Side-chain requirements of a minibinder for a bacillary dihydrofolate reductase

This site on dihydrofolate reductase from Bacillaceae poses a problem of mixed chemistry. Aromatic and aliphatic side chains lie among flexible loops bearing both acidic and basic groups, so a partner must cover nonpolar surface without burying unpaired charge. The binder is a 63-residue miniprotein that approaches the site with two helices. All structures and outcomes here are computed, and each statement about affinity is a prediction drawn from a modeled interface.

Target sequence: MISLIAAHGRDFVIGKDNWMPWELPRDLQFFKNKTLGKTIVMGRKTFESFKKPLKDRHHIVLTRQTDFTYPGVDVYHDIDTLKHVLKARHDEIMVIGGGEIYEQFLPIADRLYITYIDAAFLGDTYFPNYREAGFVETLKKQGIKDSDNQYDYYFIQYDRQ

Starting binder: FKKYKTKEEKEKALKALAHVPNAKMRDKFVEYLNGEIGDKQFVREYMGLWREKYRREDEIENS

A model of the two together, with the target as the first chain:
């Protein structure tokens, strides 16, 4: 089962200057809870930004850089090969980005975990427009608004029909 | 603190300086993901880094 996980603002903004243009620690806690103990799929830039592997997660990196390697990380250079491998699995695989990786995986994803932040942000990276990609909303939970989380935001699950 | 003489220098400084605070926040998040710090410590320290980023950007805008 292939799931994408992302937070985006209005107009599908996911980032600016290699980070999020919002401060929303409850979404970061949601990300921790959803990815812990799972296989995570990412691009090389995302992997290298962590500076080390994330504990209690199995890492798959998709990159065109043929000399990239890291102990304990599964590296793929071909999206179609990786898609075949992931489709044969029976566990939930979490695609964590960045933007190019989301675009490549959206057509075959079974589920989206979207944190929708109902605000406008200036951004340089975007989540692919999924409104006509065959998903239906199956769960929507309003995020808790407090002194550290001052946006109107929602945790939304989409499933492919 | 560095003083900026032109609008172009200020804009260049803002662009270059955005990446350093973003990297610090990302590193704090990785500590949290790895279980090195708990929920309360993460929120406190992450929000502290965010406020420092905002303060630096405000100083550049007003220089």
């Amino acid at each position: 089962m292939i799931s994408l996980i992302a937070a985006h603002g209005r107009d599908f903004v996911i980032g600016k200057d290699n980070w999020m243009p919002w401060e929303l620690p409850r979404d970061l806690q949601f990300f921790k809870n959803k990815t812990l103990g799972k296989t995570i799929v990412m691009g090389r830039k995302t992997f290298e930004s962590f500076k080390k592997p994330l504990k209690d997660r199995h890492h798959i990196v998709l990159t065109r850089q043929t000399d990239f390697t890291y102990p304990g990380v599964d590296v793929y250079h071909d999206i179609d090969t990786l898609k075949h491998v992931l489709k044969a699995r029976h566990d939930e695989i979490m695609v964590i980005g960045g933007g190019e990786i989301y675009e490549q995986f959206l057509p075959i994803a079974d589920r989206l975990y979207i944190t929708y932040i109902d605000a406008a942000f200036l951004g340089d990276t975007y989540f692919p427009n999924y409104r006509e990609a065959g998903f239906v909303e199956t769960l929507k939970k309003q995020g808790i608004k407090d002194s550290d989380n001052q946006y109107d935001y929602y945790f939304i699950q989409y499933d492919r029909q | 603190f560095k003083k900026y003489k032109t609008k172009e220098e200020k804009e260049k400084a803002l662009k270059a300086l955005a990446h350093v605070p973003n990297a610090k926040m990302r590193d704090k998040f990785v500590e949290y993901l790895n279980g090195e710090i708990g929920d309360k410590q993460f929120v406190r320290e992450y929000m502290g880094l965010w406020r420092e980023k905002y303060r630096r950007e405000d100083e550049i805008e007003n220089s």

A script chooses the replacements. Each variant is built from, and compared with, the best design so far, called the template.

1. With Tyr32Trp and Tyr54Lys, predicted affinity is higher. The indole keeps the tyrosine's contacts with target Gln29 and Lys32 and also reaches Leu28, although a backbone hydrogen bond to Lys32 disappears. Binder position 54 makes no persistent contact in either form. Broader nonpolar coverage by tryptophan is a plausible cause, but the two effects are not separated. Both replacements enter the template.

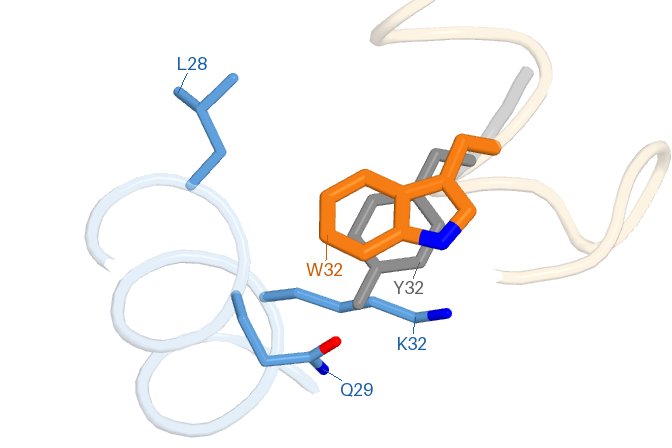
Tyr32Trp beside target Leu28, Gln29 and Lys32, with the old side chain gray, the new one orange and target residues blue. Here and below, any dashes link polar atoms that lie close in one sampled model; the text follows the consensus of the predictions, so the two can differ.

2. The combination of Asn22Tyr, Val30Ile and Glu36Tyr gives much lower predicted affinity. In the template, Asn22 hydrogen-bonds to the backbone of target Asp17, Val30 lies against target Phe50, Lys52 and Leu54, and Glu36 pairs with Lys52. All three replacements add bulk, but the variant cannot be placed reliably on the target, so its contacts offer no explanation.

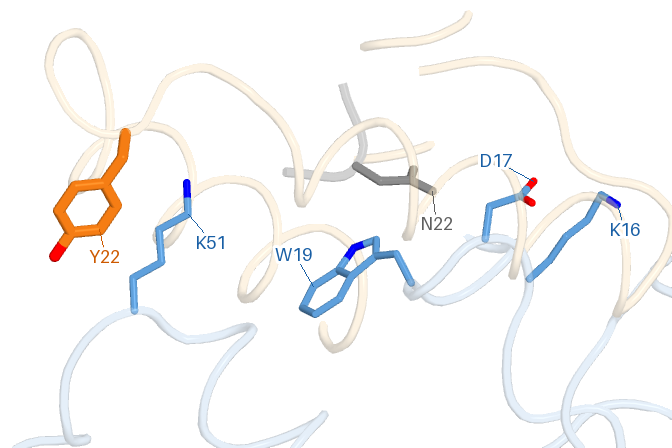
Asn22Tyr, with the variant laid onto the earlier design's pose, near target Lys16, Asp17, Trp19 and Lys51.

3. Predicted affinity is higher with His19Lys, Pro21Met and Met25Ile. Isoleucine rests against target Trp19 as methionine did, while binder positions 19 and 21 have no lasting contact before or after. The contacts therefore explain little, although removing a proline from the first helix may regularize its backbone. All three replacements are carried forward.

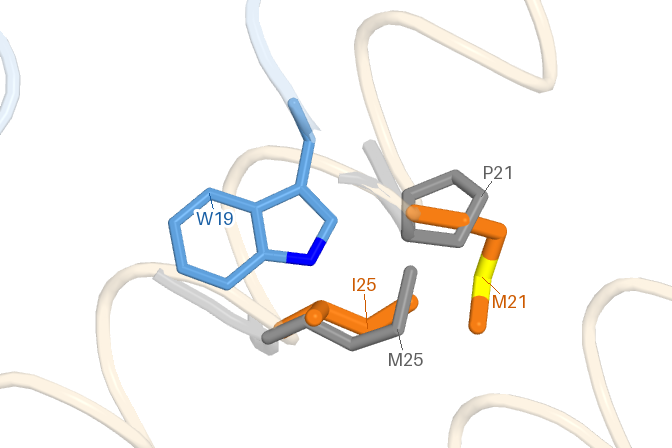
Met25Ile and Pro21Met, shown with target Trp19.

4. Trp32Arg together with Asp39Ser leaves predicted affinity lower. Arginine still touches target Leu28 and hydrogen-bonds to Gln29, but it brings a positive charge close to target Lys32. Serine meanwhile gives up the salt bridge that Asp39 makes with that lysine. The pair probably turns local attraction into repulsion, and the template is retained.

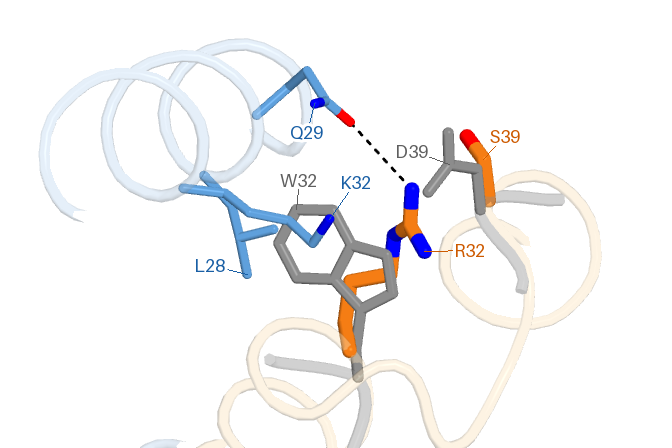
Trp32Arg and Asp39Ser near target Leu28, Gln29 and Lys32.

5. For Phe42Thr with Lys54Arg, predicted affinity is lower. Binder Lys54 forms a salt bridge with target Glu23 in the current template, and arginine preserves it. The short threonine, however, loses the phenylalanine's contact with target Leu28, and binder Tyr46 no longer rests against target Trp19. Diminished nonpolar contact is the likelier cause.

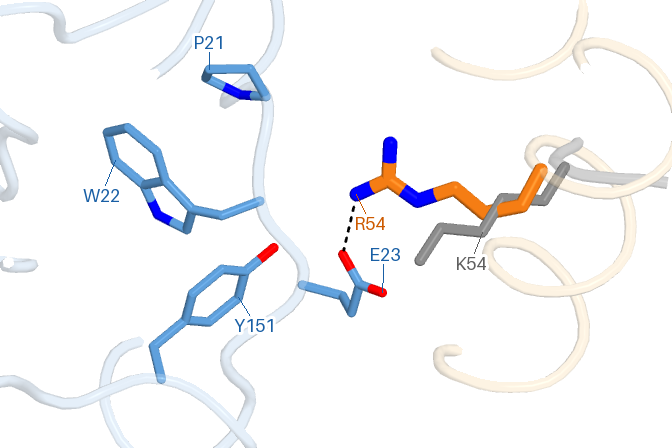
Lys54Arg with target Pro21, Trp22, Glu23 and Tyr151.

6. A variant carrying Ala18Val, Leu33Ile and Tyr46Ala has lower predicted affinity. Valine touches target Asp17 as alanine did, while Ile33 keeps target Lys32 and Leu54 but misses Phe31. Ala46 only grazes target Glu23, whereas tyrosine also covered Leu28 and Trp19 and hydrogen-bonded to the latter. Either loss could account for the result.

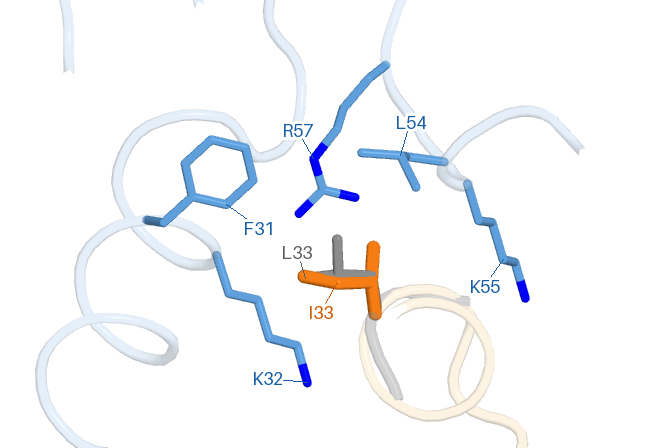
Leu33Ile among target Phe31, Lys32, Leu54, Lys55 and Arg57.

7. Ala18Glu, Phe29Met and Asn34Pro make predicted affinity much lower. Methionine reaches target Trp19, Met20 and Leu28 but not Phe31. Proline cannot reproduce the asparagine's hydrogen bonds to the backbone of target Pro53 and Lys55. Glu18 loses contact with target Asp17, perhaps through repulsion, and binder Lys15 and Asn22 release that residue too. The disruption is too widespread to assign to one replacement.

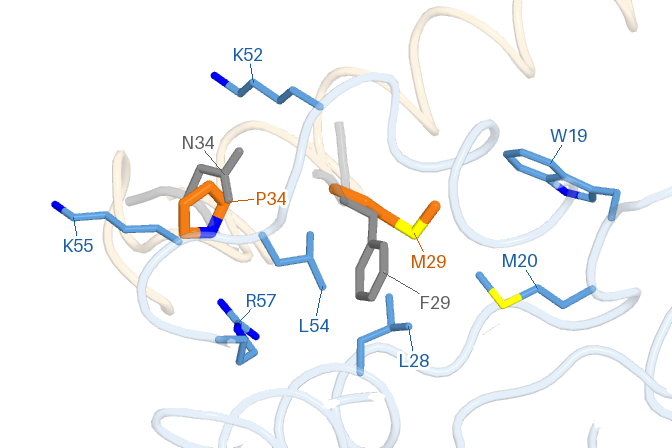
Phe29Met and Asn34Pro with target Trp19, Met20, Leu28, Leu54 and Lys55.

8. Predicted affinity is essentially unchanged by Ile25Leu, Trp50Gln and Lys54Arg, and the template stands. Leucine maintains contact with target Trp19, and arginine the salt bridge with Glu23. Glutamine touches target Glu23 but gives up Pro21 and Trp22, which suggests that the indole at binder position 50 contributes little. The apparent tolerance of Arg54 also points toward Phe42Thr as the liability in variant 5.

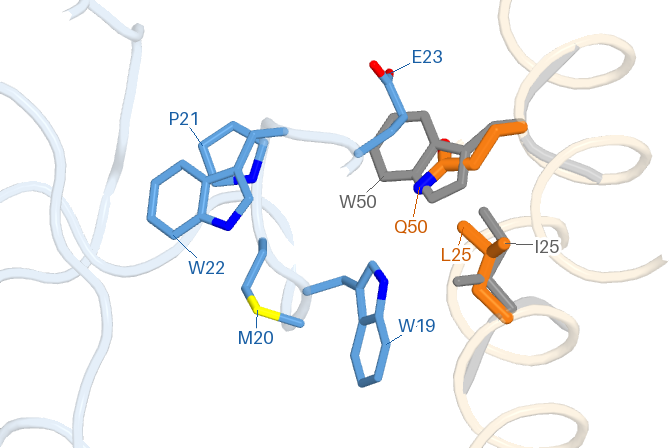
Trp50Gln and Ile25Leu along target Trp19 through Glu23.

9. When Phe29Arg accompanies Leu33Phe, predicted affinity is much lower. Phe33 retains the leucine's partners, target Phe31, Lys32 and Leu54. Arg29 keeps only target Leu28, losing Trp19 and Phe31, and the binder's hold on target Asp17 is lost as well. A charged group is probably ill suited to this hydrophobic patch, though crowding by Phe33 cannot be excluded.

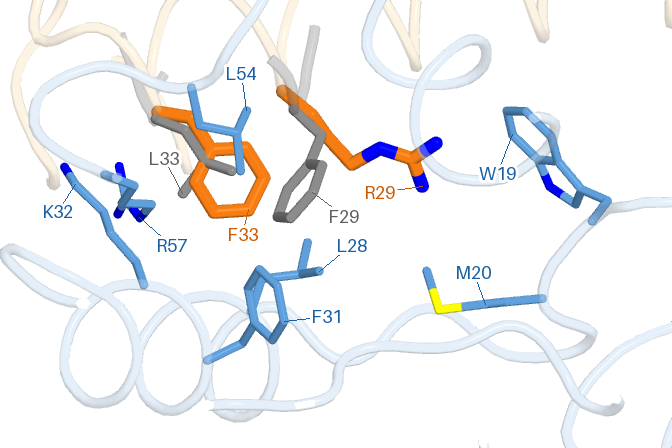
Leu33Phe and Phe29Arg with target Trp19, Leu28, Phe31, Lys32 and Leu54.

10. Arg26Ala with Glu36Phe leaves predicted affinity about level, so neither is adopted. Alanine still touches target Trp19 but forfeits the arginine's hydrogen bonds to the backbone of Asn18 and Ser49. Phe36 abandons the salt bridge to target Lys52. These polar interactions may be worth little more than the hydration they displace, or a new contact between binder Phe29 and target Phe50 may compensate.

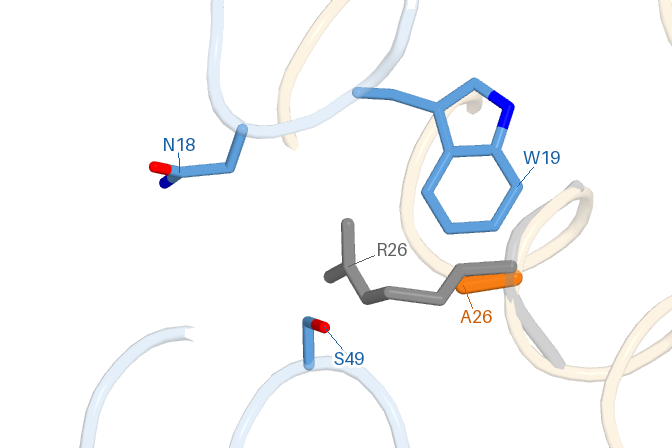
Arg26Ala beside target Asn18, Trp19 and Ser49.

11. Much lower predicted affinity follows from Arg26Glu, Leu33Glu and Tyr46Ala. Glu26 hydrogen-bonds to target Ser49, and Glu33 forms a salt bridge with target Arg57 while losing Phe31. Ala46 again leaves target Trp19 and Leu28 out of reach. The decline exceeds that of variant 6, which shares Tyr46Ala, suggesting that placing carboxylates beside nonpolar surface costs more than their new bonds return.

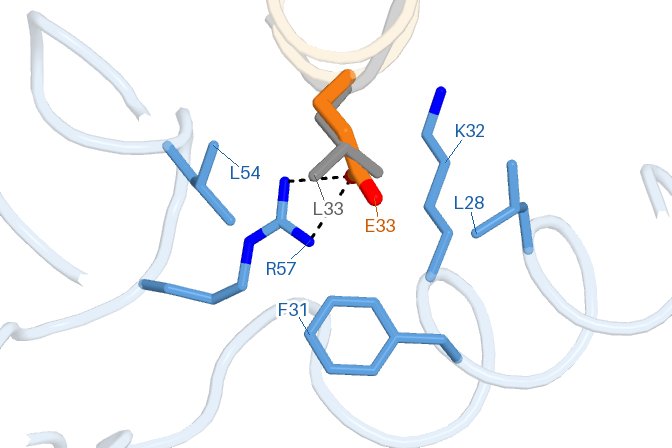
Leu33Glu with target Leu28, Phe31, Lys32, Leu54 and Arg57.

12. With Arg26Tyr, Val30Ile and Val43Glu, predicted affinity is much lower. Tyr26 adds contact with target Phe50 but loses the hydrogen bond to Asn18, and Ile30 keeps target Phe50 and Leu54 but not Lys52. Glu43 occupies the valine's place against target Pro25 and Asp148, bringing two negative charges together. Repulsion is a reasonable explanation, although added bulk at the other positions may contribute.

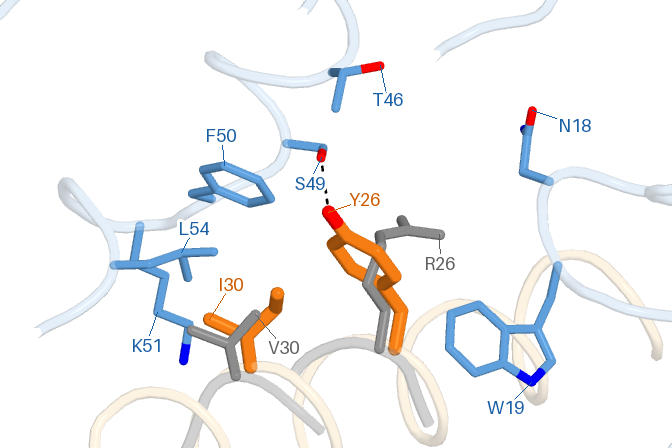
Arg26Tyr and Val30Ile near target Asn18, Trp19, Ser49, Phe50 and Leu54.

13. Lys15His and Asp27Trp produce no appreciable change in predicted affinity, and the template is kept. Histidine exchanges the salt bridge to target Asp17 for a hydrogen bond. Tryptophan gives up the salt bridge to target Lys51 and lies against Lys51 and Lys52, whose methylene groups can support a ring. Both ion pairs appear replaceable by other contacts.

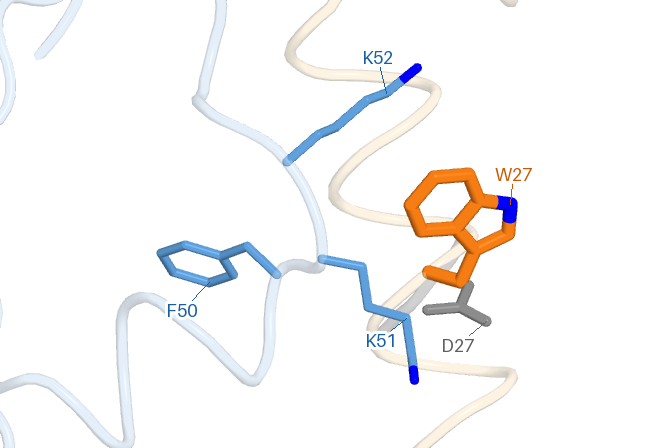
Asp27Trp beside target Phe50, Lys51 and Lys52.

14. Predicted affinity is much lower for Phe29Gly with Glu36Asp. Glycine has only marginal contact with target Leu28 and none with Trp19 or Phe31, while the shorter Asp36 scarcely reaches target Lys52. Since variant 10 loses that salt bridge without evident penalty, the missing ring is the likelier cause. Glycine may also destabilize the helix.

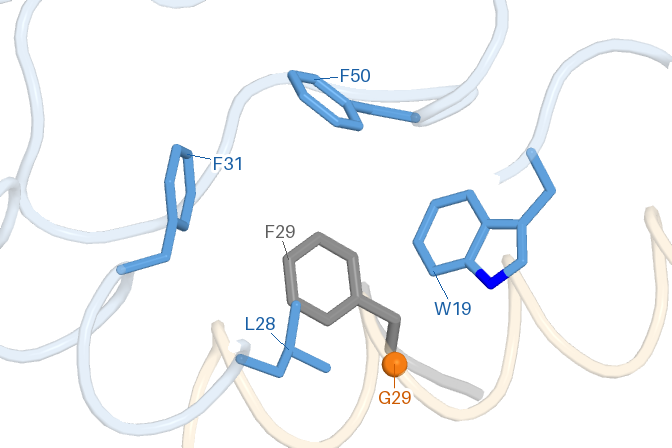
Phe29Gly with target Trp19, Leu28, Phe31 and Phe50.

15. The replacements Ala18Arg, Val30Phe and Tyr46Met yield lower predicted affinity. Arg18 touches target Asp17 without forming a salt bridge. Phe30 meets target Ser49 and Phe50 but leaves Lys52 and Leu54, as though too large for the valine's niche. Met46 contacts target Glu23, Pro25 and Leu28 but loses Trp19 entirely, so hydrophobic length alone seems not to reproduce the tyrosine.

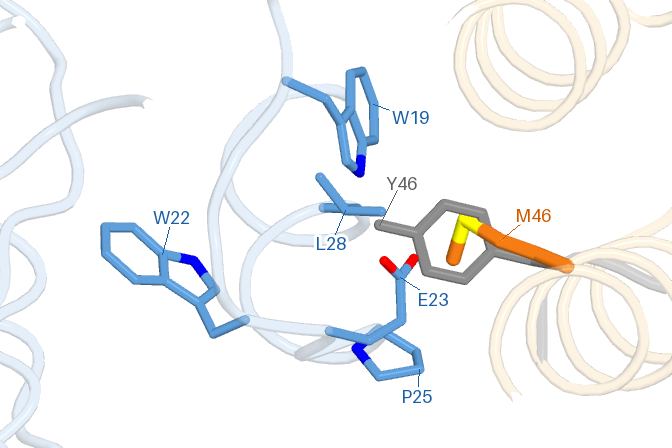
Tyr46Met with target Trp19, Trp22, Glu23, Pro25 and Leu28.

16. In the variant with Lys15Leu, Asn34Asp and Tyr46Lys, predicted affinity is much lower. Leucine makes only slight contact with target Asp17. Asp34 gains a salt bridge to target Lys52 and keeps the hydrogen bond to the Lys55 backbone, but not that to Pro53. Lys46 pairs with target Glu23 and loses Trp19, while binder Leu33 parts from target Phe31. The new ion pairs apparently cannot offset these losses.

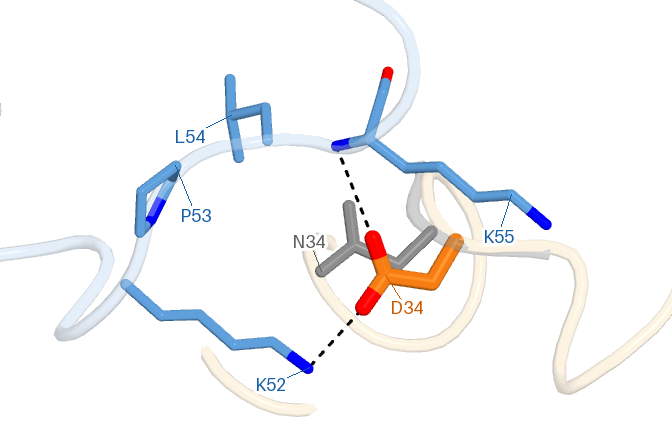
Asn34Asp beside target Lys52, Pro53, Leu54 and Lys55.

17. Asn22Glu with Tyr46Ser results in lower predicted affinity. Glutamate still touches target Trp19 but lacks the asparagine's hydrogen bonds to the backbone of Lys16 and Asp17, and binder Lys15 and Ala18 also lose Asp17. Unlike an amide, a carboxylate cannot donate to a backbone carbonyl, and it may repel this aspartate. Ser46 retains only a glancing contact with target Glu23, adding a second possible cause.

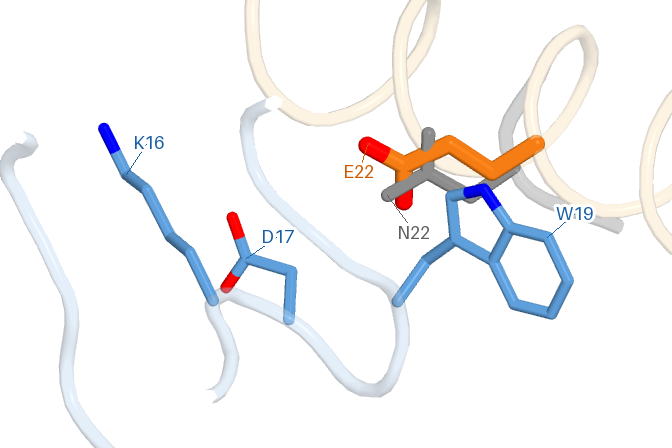
Asn22Glu near target Lys16, Asp17 and Trp19.

18. Together, Asn22Asp, Phe29Ile and Asp39Glu give much lower predicted affinity. Asp22 loses the same backbone hydrogen bonds as Glu22, and the binder again releases target Asp17. Ile29 reaches target Trp19 and Leu28 but, like methionine, misses Phe31. Glu39 hydrogen-bonds to target Gln29 instead of pairing with Lys32. The first two losses echo earlier variants, though their shares remain unresolved.

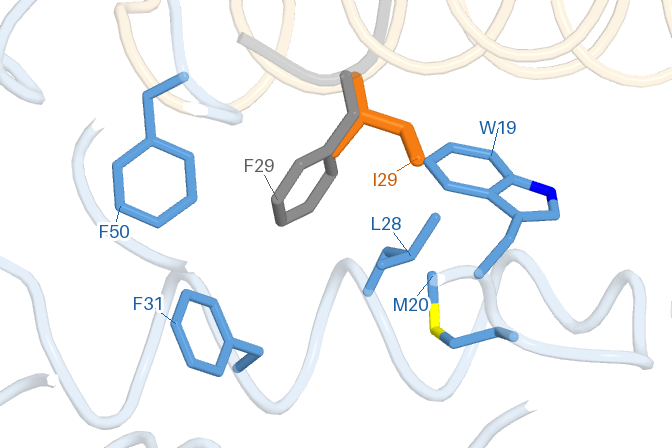
Phe29Ile with target Trp19, Met20, Leu28, Phe31 and Phe50.

19. Predicted affinity is lower with Phe29Tyr, Glu36Gly and Trp50Phe. Tyr29 keeps contact with target Trp19, Leu28 and Phe31, yet binder Tyr46 loses its hydrogen bond to Trp19. Gly36 no longer reaches target Lys52, and Phe50 of the binder loses target Pro21. Because other changes at positions 36 and 50 appear tolerated, the added hydroxyl may be poorly accommodated, although glycine could also loosen the binder's loop.

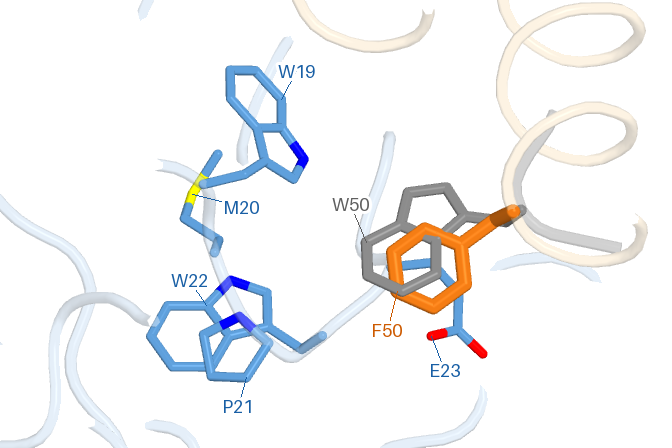
Trp50Phe along target Trp19 through Glu23.

The best design overall is variant 3, which carries His19Lys, Pro21Met, Met25Ile, Tyr32Trp and Tyr54Lys. Its predicted affinity is much higher than that of the starting binder, and its interface is modeled with confidence.

Final binder: FKKYKTKEEKEKALKALAKVMNAKIRDKFVEWLNGEIGDKQFVREYMGLWREKKRREDEIENS

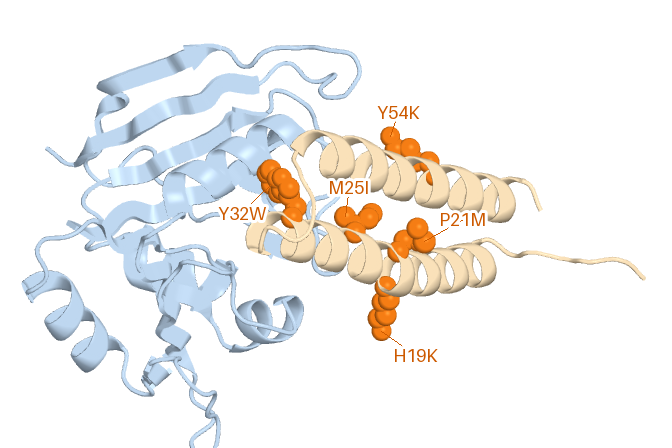
The final complex, with the target pale blue, the binder pale orange and side chains that differ from the start as orange spheres.

Since the replacements occur in groups, the preferences of individual positions remain inferences. The predictions chiefly favor continuous nonpolar coverage of target Trp19, Leu28, Phe31 and Leu54. On the binder, this means phenylalanine at position 29, spanning the first three, and tyrosine at 46, offering both a ring and a hydrogen bond to Trp19. Every variant altering either has lower predicted affinity. They are supported by Trp32 and Phe42 against target Leu28, a compact valine at 30, leucine at 33, and isoleucine or leucine at 25.

Around this core, the predictions favor asparagines at binder positions 22 and 34, where neutral amides can bond to the backbone of target loops, and aspartate at 39 opposite target Lys32. Binder positions 15, 26, 27, 36, 50 and 54 each accept at least one alternative. The changes to avoid are shortening the central aromatic side chains, introducing charge at positions 29, 33 or 46, and placing like charges beside target Asp17, Lys32 or Asp148. In these models, a new salt bridge does not make up for lost hydrophobic contact.